Q: The target is an S-adenosylmethionine decarboxylase proenzyme from a marine sediment metagenome: MAILIIGGKARRNKEVLHDHDVLREWMPELCRLIGMKPVGDVHIQPYGHWEGGAPSAVQFVEESAILIHTYPERDYIEFVLHSCKAIPGEGPEGGPVTDAIVAQLALDVRERHYLGSFNWRTLSQ

The starting design is a 64-residue minibinder: MNKEKQANKYVQEYLKLYHELSRAIFQAKLSTDDGSKKYYQKKIEKILKKMHEVIIKYKRAVSS

The two are predicted to dock like this:
């Protein structure tokens, strides 16, 4: 089991941060780019409502889930890939999923966490 | 009940568990003693297992 968490400021394609229809259309393309097959529909709802109802999106994929949470007022996106298996090519230093997200949004990465299955040293270090 | 309602139930459960996970990760990073780190690491593992179970339940709900 692995989890990848990426947070950063988007410099391009910023409509995905606040336009639910654009985000809904982007999710299948994102799944294709990272090699994940969607299962069921993308689910989008307002999150928090305390600062303007930023969208939260969940797309389940085979044995995994993608979660996106945004702060459009800050041009900020949180991308989460929770996988029941190792994420191919992805590791503590980066990988193809990270590269795809960065390329799609010209992302200024502010935080990145990669937690491998049963390898808690990364979390504690 | 209908498939859409059941699927949305699992989406809400997944989001709730993610918020719990996010807080546990934050607390693990703040912990300075081995006891607290071990506690939160075990909590994170539990939450991830529950989140995995929700993925399976969602997949069944939309596939049937």
């Amino acid at each position: 089991m692995a989890i990848l968490i990426i947070g950063g400021k988007a410099r391009r394609n910023k409509e995905v941060l606040h336009d639910h229809d654009v985000l809904r259309e982007w999710m299948p393309e994102l799944c294709r780019l990272i090699g994940m097959k969607p299962v069921g529909d993308v689910h989008i709802q307002p999150y928090g409502h305390w600062e303007g109802g930023a969208p939260s999106a969940v797309q389940f994929v085979e044995e995994s889930a993608i979660l996106i949470h945004t702060y459009p007022e800050r041009d900020y996106i949180e991308f989460v890939l929770h996988s029941c298996k190792a994420i191919p090519g992805e590791g503590p230093e980066g990988g193809p999923v990270t590269d795809a997200i960065v390329a799609q949004l010209a992302l200024d990465v502010r935080e990145r966490h990669y937690l491998g299955s049963f390898n808690w040293r990364t979390l504690s270090q | 009940m209908n498939k859409e309602k059941q699927a949305n139930k699992y989406v809400q459960e997944y989001l709730k568990l993610y918020h719990e996970l996010s807080r546990a990760i934050f607390q693990a990073k703040l912990s300075t003693d081995d006891g607290s780190k071990k506690y939160y690491q075990k909590k994170i593992e539990k939450i991830l297992k529950k989140m995995h179970e929700v993925i399976i339940k969602y997949k069944r709900a939309v596939s049937s």

Where do they meet?

A: Two binder helices lie across the target's strands, covering Val58, Phe60, Leu67 and His82, with target His43 toward one end and Trp120 toward the other. All structures and binding outcomes here are computed, not measured.

Q: Does Ala28Ile/Tyr58Ala in the binder damage binding?

A: It does; predicted binding suffers greatly. In helix 2, Tyr58 rests against target Gly40, His43 and Phe60, and hydrogen-bonds to His43 and the Asp41 backbone. Ala28 in helix 1 has no lasting contact. The mutant cannot be placed reliably, probably because it loses the tyrosine.

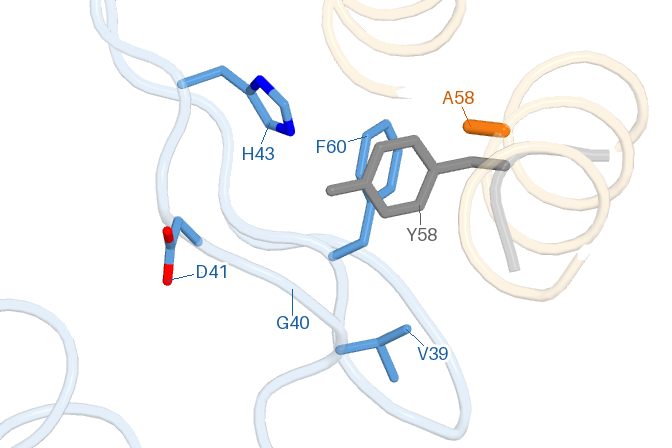
Binder Tyr58Ala, old side chain gray and new orange, with target Asp41, His43 and Phe60 in blue. Throughout, dashed lines are the polar contacts of just the one model drawn; the text counts only contacts that most of the models share.

Q: Is Met51Gln/Tyr58Gln expected to enhance or reduce affinity?

A: To reduce it sharply. Met51, in helix 2, only grazes target His82, and the mutant has no dependable fit. Glutamine at 58 can hydrogen-bond, but presumably cannot replace the ring's broad packing surface.

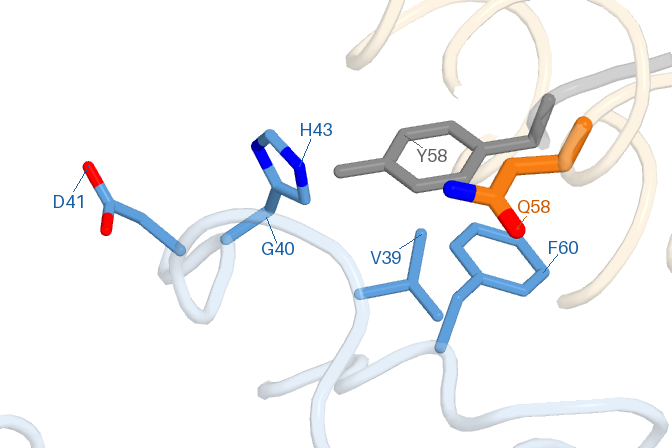
Binder Tyr58Gln beside target Gly40, His43 and Phe60.

Q: Does Lys37Asn/Lys59His/Val62Thr improve binding?

A: No, it is a predicted regression. Along helix 2, position 37 stays off the target, while His59 meets target Val39 and Glu62 and bonds to the Val61 backbone. However, Thr62 and Tyr58 both lose touch with target Gly40, which may outweigh those gains.

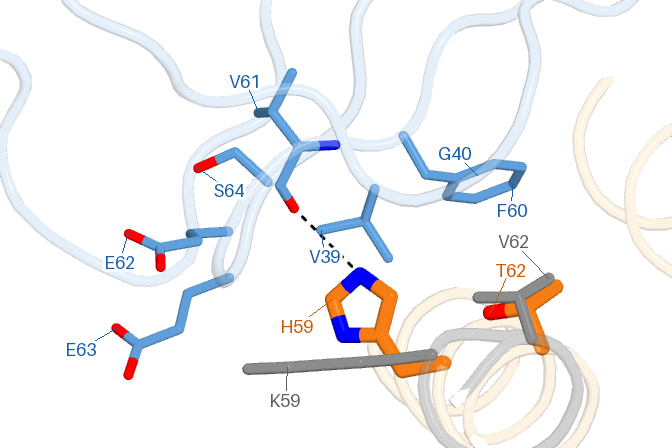
Binder Lys59His/Val62Thr near target Val39, Gly40, Val61 and Glu62.

Q: Is Leu21Val/Lys29Ile/Tyr58Ala a poorer binder than the working design, still the starting sequence?

A: Yes, far poorer in the prediction, with no reliable placement. In helix 1, Leu21 originally brushes target Ile3, and Lys29 hydrogen-bonds to target His113, as isoleucine's side chain cannot. Losing Tyr58 is again the main suspect, though it is not isolated.

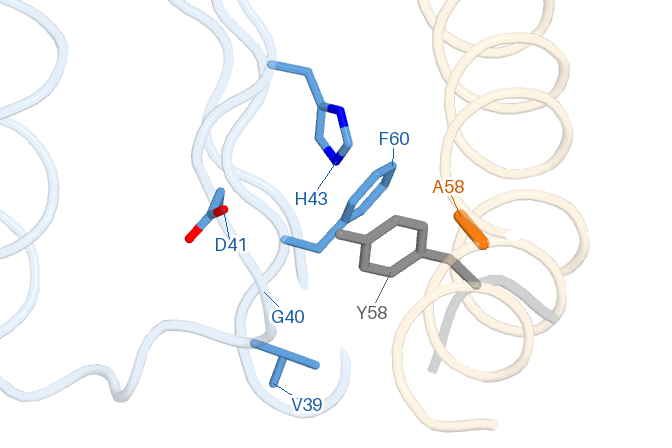
Binder Tyr58Ala facing target Val39, His43 and Phe60.

Q: Which describes Lys29Arg/Met51Lys, a stronger binder or a weaker one?

A: A much weaker one, as modelled. Arg29 loses the hydrogen bond to target His113, and binder His19 loses its bond to target Tyr47. Lys51 lies against target His82, but partly burying a charge there may be costly.

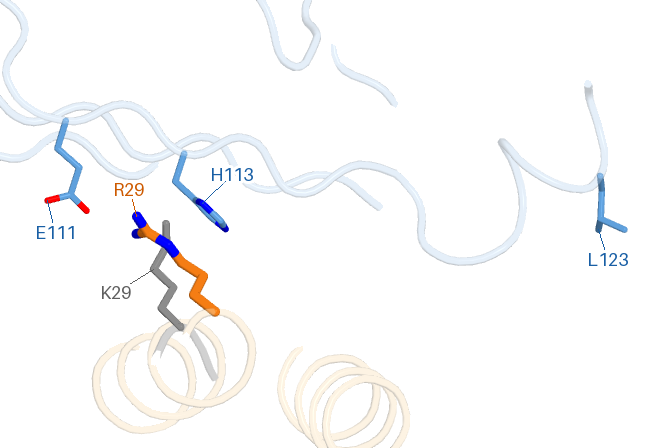
Binder Lys29Arg with target Glu111, His113 and Leu123.

Q: Does Val11Ser/His19Tyr damage binding?

A: It doesn't; predicted binding is stable. In helix 1, Ser11 keeps valine's contact with target His43 but not Val58. Tyr19 trades target Tyr47 for hydrogen bonds to Ser56 and His69. Gains and losses seem to cancel, and the working design stays.

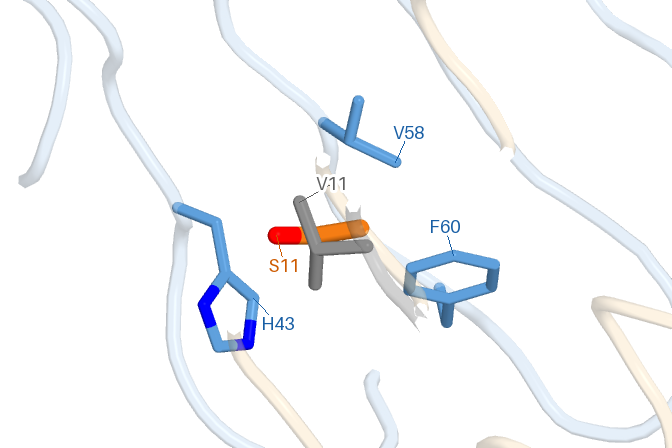
Binder Val11Ser beside target His43, Val58 and Phe60.

Q: Is Val11Ala/Lys49Phe/Met51Gln expected to enhance or reduce affinity?

A: To enhance it, and this becomes the working design. In helix 2, Lys49 hardly reaches target Met1, whereas Phe49 lies against target Trp120 and Ser124. Gln51 settles onto target His82, and Ala11 keeps target His43 while releasing Val58. Aromatic packing plausibly helps, though no substitution can be credited alone.

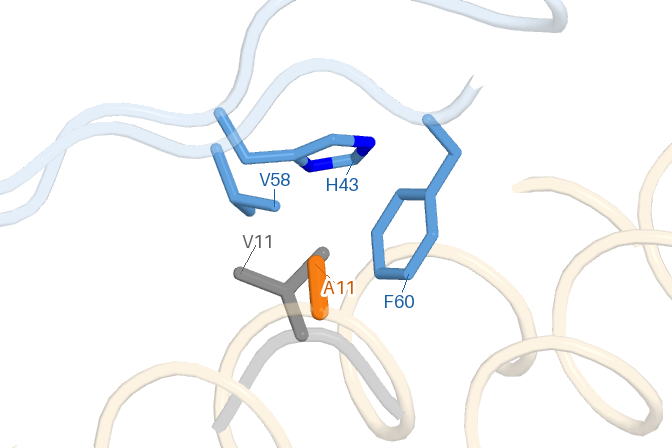
Binder Val11Ala beside target His43, Val58 and Phe60.

Q: Does Glu45Asn/Gln51Trp/Tyr58Arg represent an improvement?

A: No, a large predicted regression. Position 45, in helix 2, shifts a faint contact from target Phe118 to Trp120, and Trp51 adds target Ile3 and Val80. Arg58 keeps target Phe60 and bonds to the Val39 backbone, but abandons His43 and Asp41. Extra packing apparently cannot compensate.

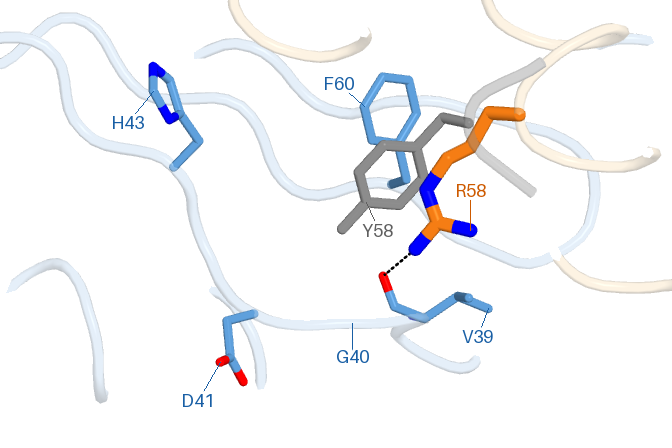
Binder Tyr58Arg with target Val39, His43 and Phe60.

Q: Is Ala11Arg/Leu48Gly a poorer binder than the working design?

A: Yes, it is computed to be far poorer, without a trustworthy arrangement. Arginine may crowd target His43, where Ala11 sits. Glycine removes the side chain touching target Ile3, His82 and Trp120, and may also loosen helix 2.

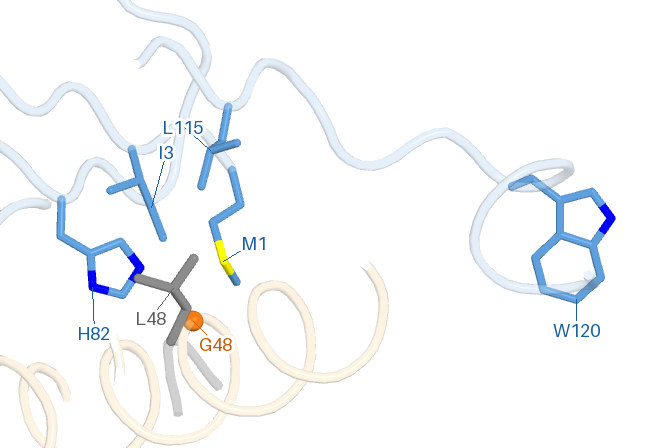
Binder Leu48Gly near target Ile3, His82 and Trp120.

Q: Is Ala7Val/Ala11Glu a stronger binder or a weaker one?

A: A much weaker one by prediction, and its position on the target is uncertain. Both helix 1 alanines face target His43, Ala7 only lightly. With glutamate and arginine at 11 both appearing in poor mutants, limited room seems likelier than a preference for either charge.

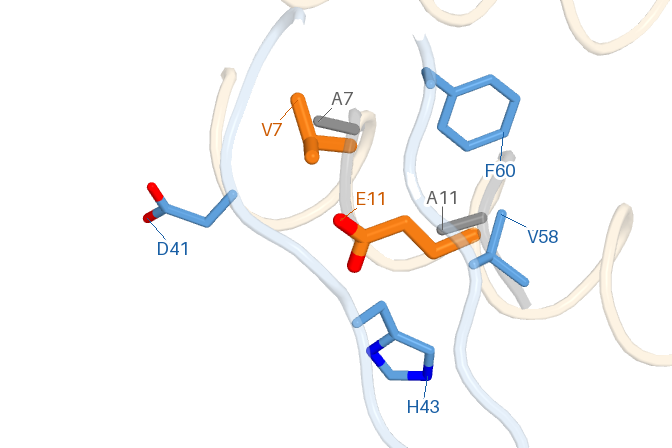
Binder Ala7Val/Ala11Glu near target Asp41, His43 and Val58.

Q: Does Leu15Ile/Leu48Ala damage binding?

A: It doesn't; predicted binding improves, and both carry forward. In helix 1, Ile15 keeps target Ser56 and Val58, exchanging Ala57 and Leu67 for Gln45. Ala48 only skims leucine's former partners, but binder Gln51 gains a hydrogen bond to target His82. Bulk at 48 therefore appears dispensable.

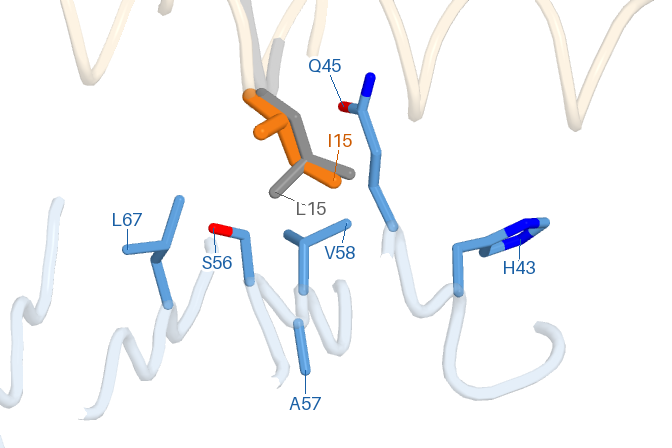
Binder Leu15Ile with target Gln45, Ser56, Val58 and Leu67.

Q: Is Leu21Phe/Ile55Phe/Tyr58Phe expected to enhance or reduce affinity?

A: To reduce it greatly, leaving no convincing complex. Leu21 just reaches target Ile3, while Ile55 in helix 2 nestles among target Phe60, Ser64, Ala65 and His82, where a ring may not fit. Phe58 also lacks the hydroxyl for bonding to target Asp41 and His43.

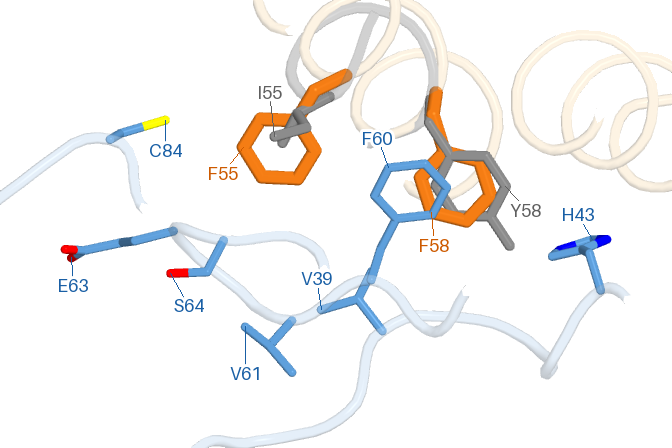
Binder Ile55Phe/Tyr58Phe near target His43, Phe60 and Ser64.

Q: Does Ala7Leu/His52Gln improve binding?

A: Yes, it is a predicted improvement, and both are kept. Leu7, like alanine, only grazes target His43. In helix 2, Gln52 retains target Cys84 and adds Met1, while binder Val62 closes onto target Val39. These modest changes do not clearly identify the cause.

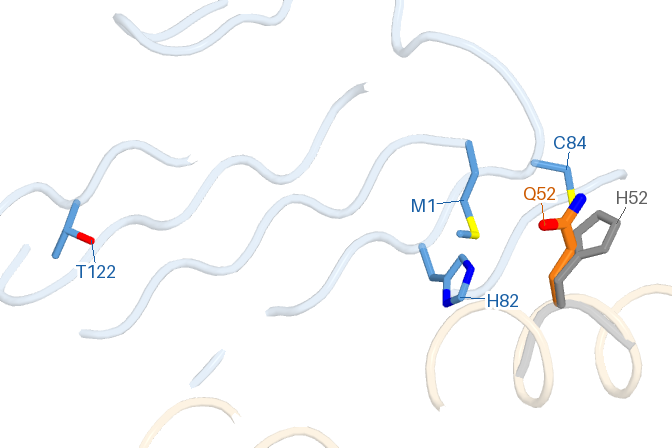
Binder His52Gln with target Met1, His82 and Cys84.

Q: Is Tyr14Ile/Tyr58Phe a poorer binder than the working design?

A: Yes, far poorer as modelled. In helix 1, Ile14 keeps target Val58, Phe60 and Leu67 but loses Ala65 and the hydrogen bond to His82. Phe58 still lies against target His43 but no longer bonds to it. The missing ring at 14, the missing hydroxyl at 58, or both could be responsible.

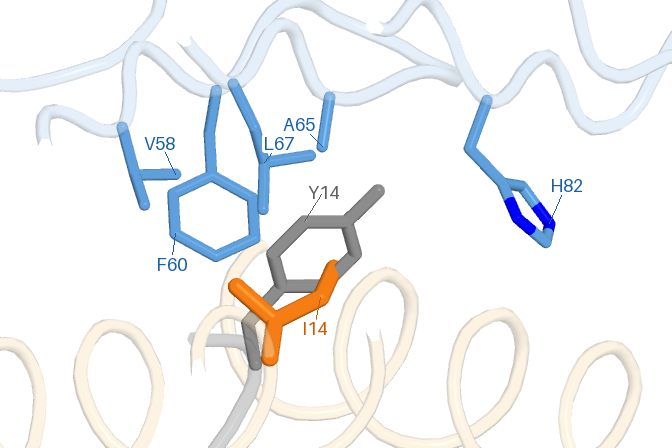
Binder Tyr14Ile among target Phe60, Ala65, Leu67 and His82.

Q: Which describes Tyr14Phe/Lys42Arg/Glu45Asp, stronger or weaker?

A: Stronger by prediction, and all three are retained. Phe14 preserves tyrosine's packing and leans on target His82 instead of bonding to it, so this hydroxyl seems unnecessary. In helix 2, Arg42 newly brushes target Thr122 and Leu123, while Asp45 keeps target Phe118 and adds a hydrogen bond to the Asn119 backbone.

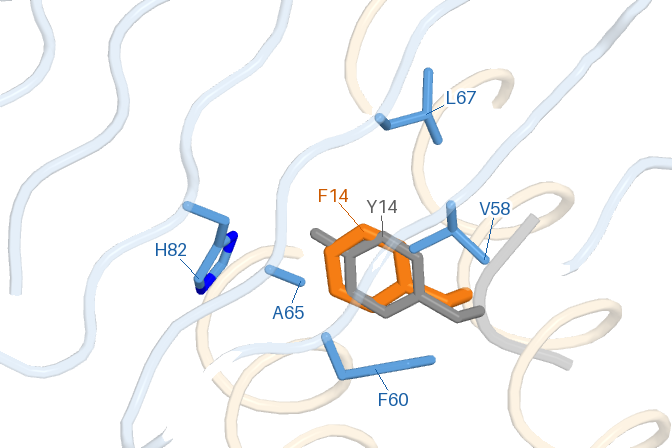
Binder Tyr14Phe among target Val58, Phe60, Leu67 and His82.

Q: Does Ala28Gln/Lys59Leu/Ser63His damage binding?

A: It doesn't; computed binding holds steady. Position 28 stays clear of the target. Leu59 replaces a salt bridge to target Glu62 with packing against Val39 and Glu62, and binder position 63, previously unengaged at the end of helix 2, hydrogen-bonds to that glutamate. The exchange looks even, and the working design stays.

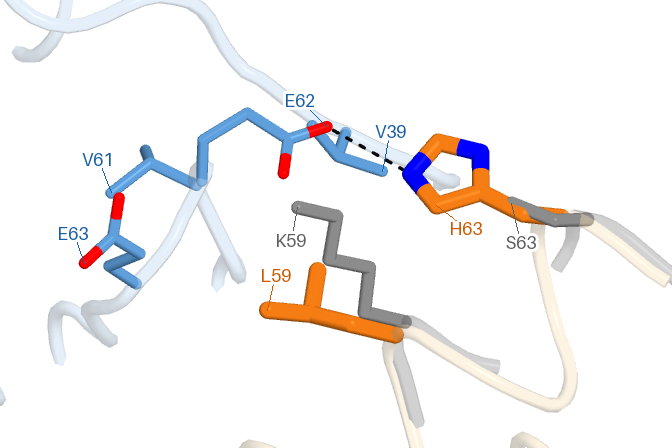
Binder Lys59Leu/Ser63His near target Val39 and Glu62.

Q: Which design is best overall?

A: The one carrying Ala7Leu/Val11Ala/Tyr14Phe/Leu15Ile/Lys42Arg/Glu45Asp/Leu48Ala/Lys49Phe/Met51Gln/His52Gln. It is predicted to bind far better than the start, with a confidently modelled interface: MNKEKQLNKYAQEFIKLYHELSRAIFQAKLSTDDGSKKYYQRKIDKIAFKQQEVIIKYKRAVSS

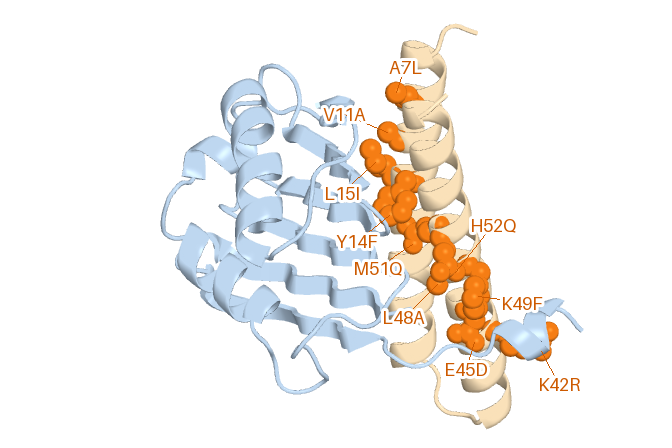
The final complex, target pale blue and binder pale orange, with side chains that differ from the start as orange spheres.

Q: What does this target want from a binder?

A: The predictions favor a hydrophobic center, with binder Phe14, Ile15 and Ile55 covering the patch around target Val58, Phe60 and Leu67. Around it sit side chains that both pack and hydrogen-bond: binder Tyr58 bonds to target His43, Tyr18 to target Glu78, and Gln51 to target His82. They also favor an aromatic at binder 49 against target Phe118 and Trp120, Asp45 nearby, and alanine at binder 11 and 48.

Above all, they argue against replacing Tyr58, since every mutant lacking it fares far worse. Long or charged residues at 11, isoleucine at 14, glycine at 48, lysine at 51 and phenylalanine at 55 also look risky, though each appears only alongside other substitutions.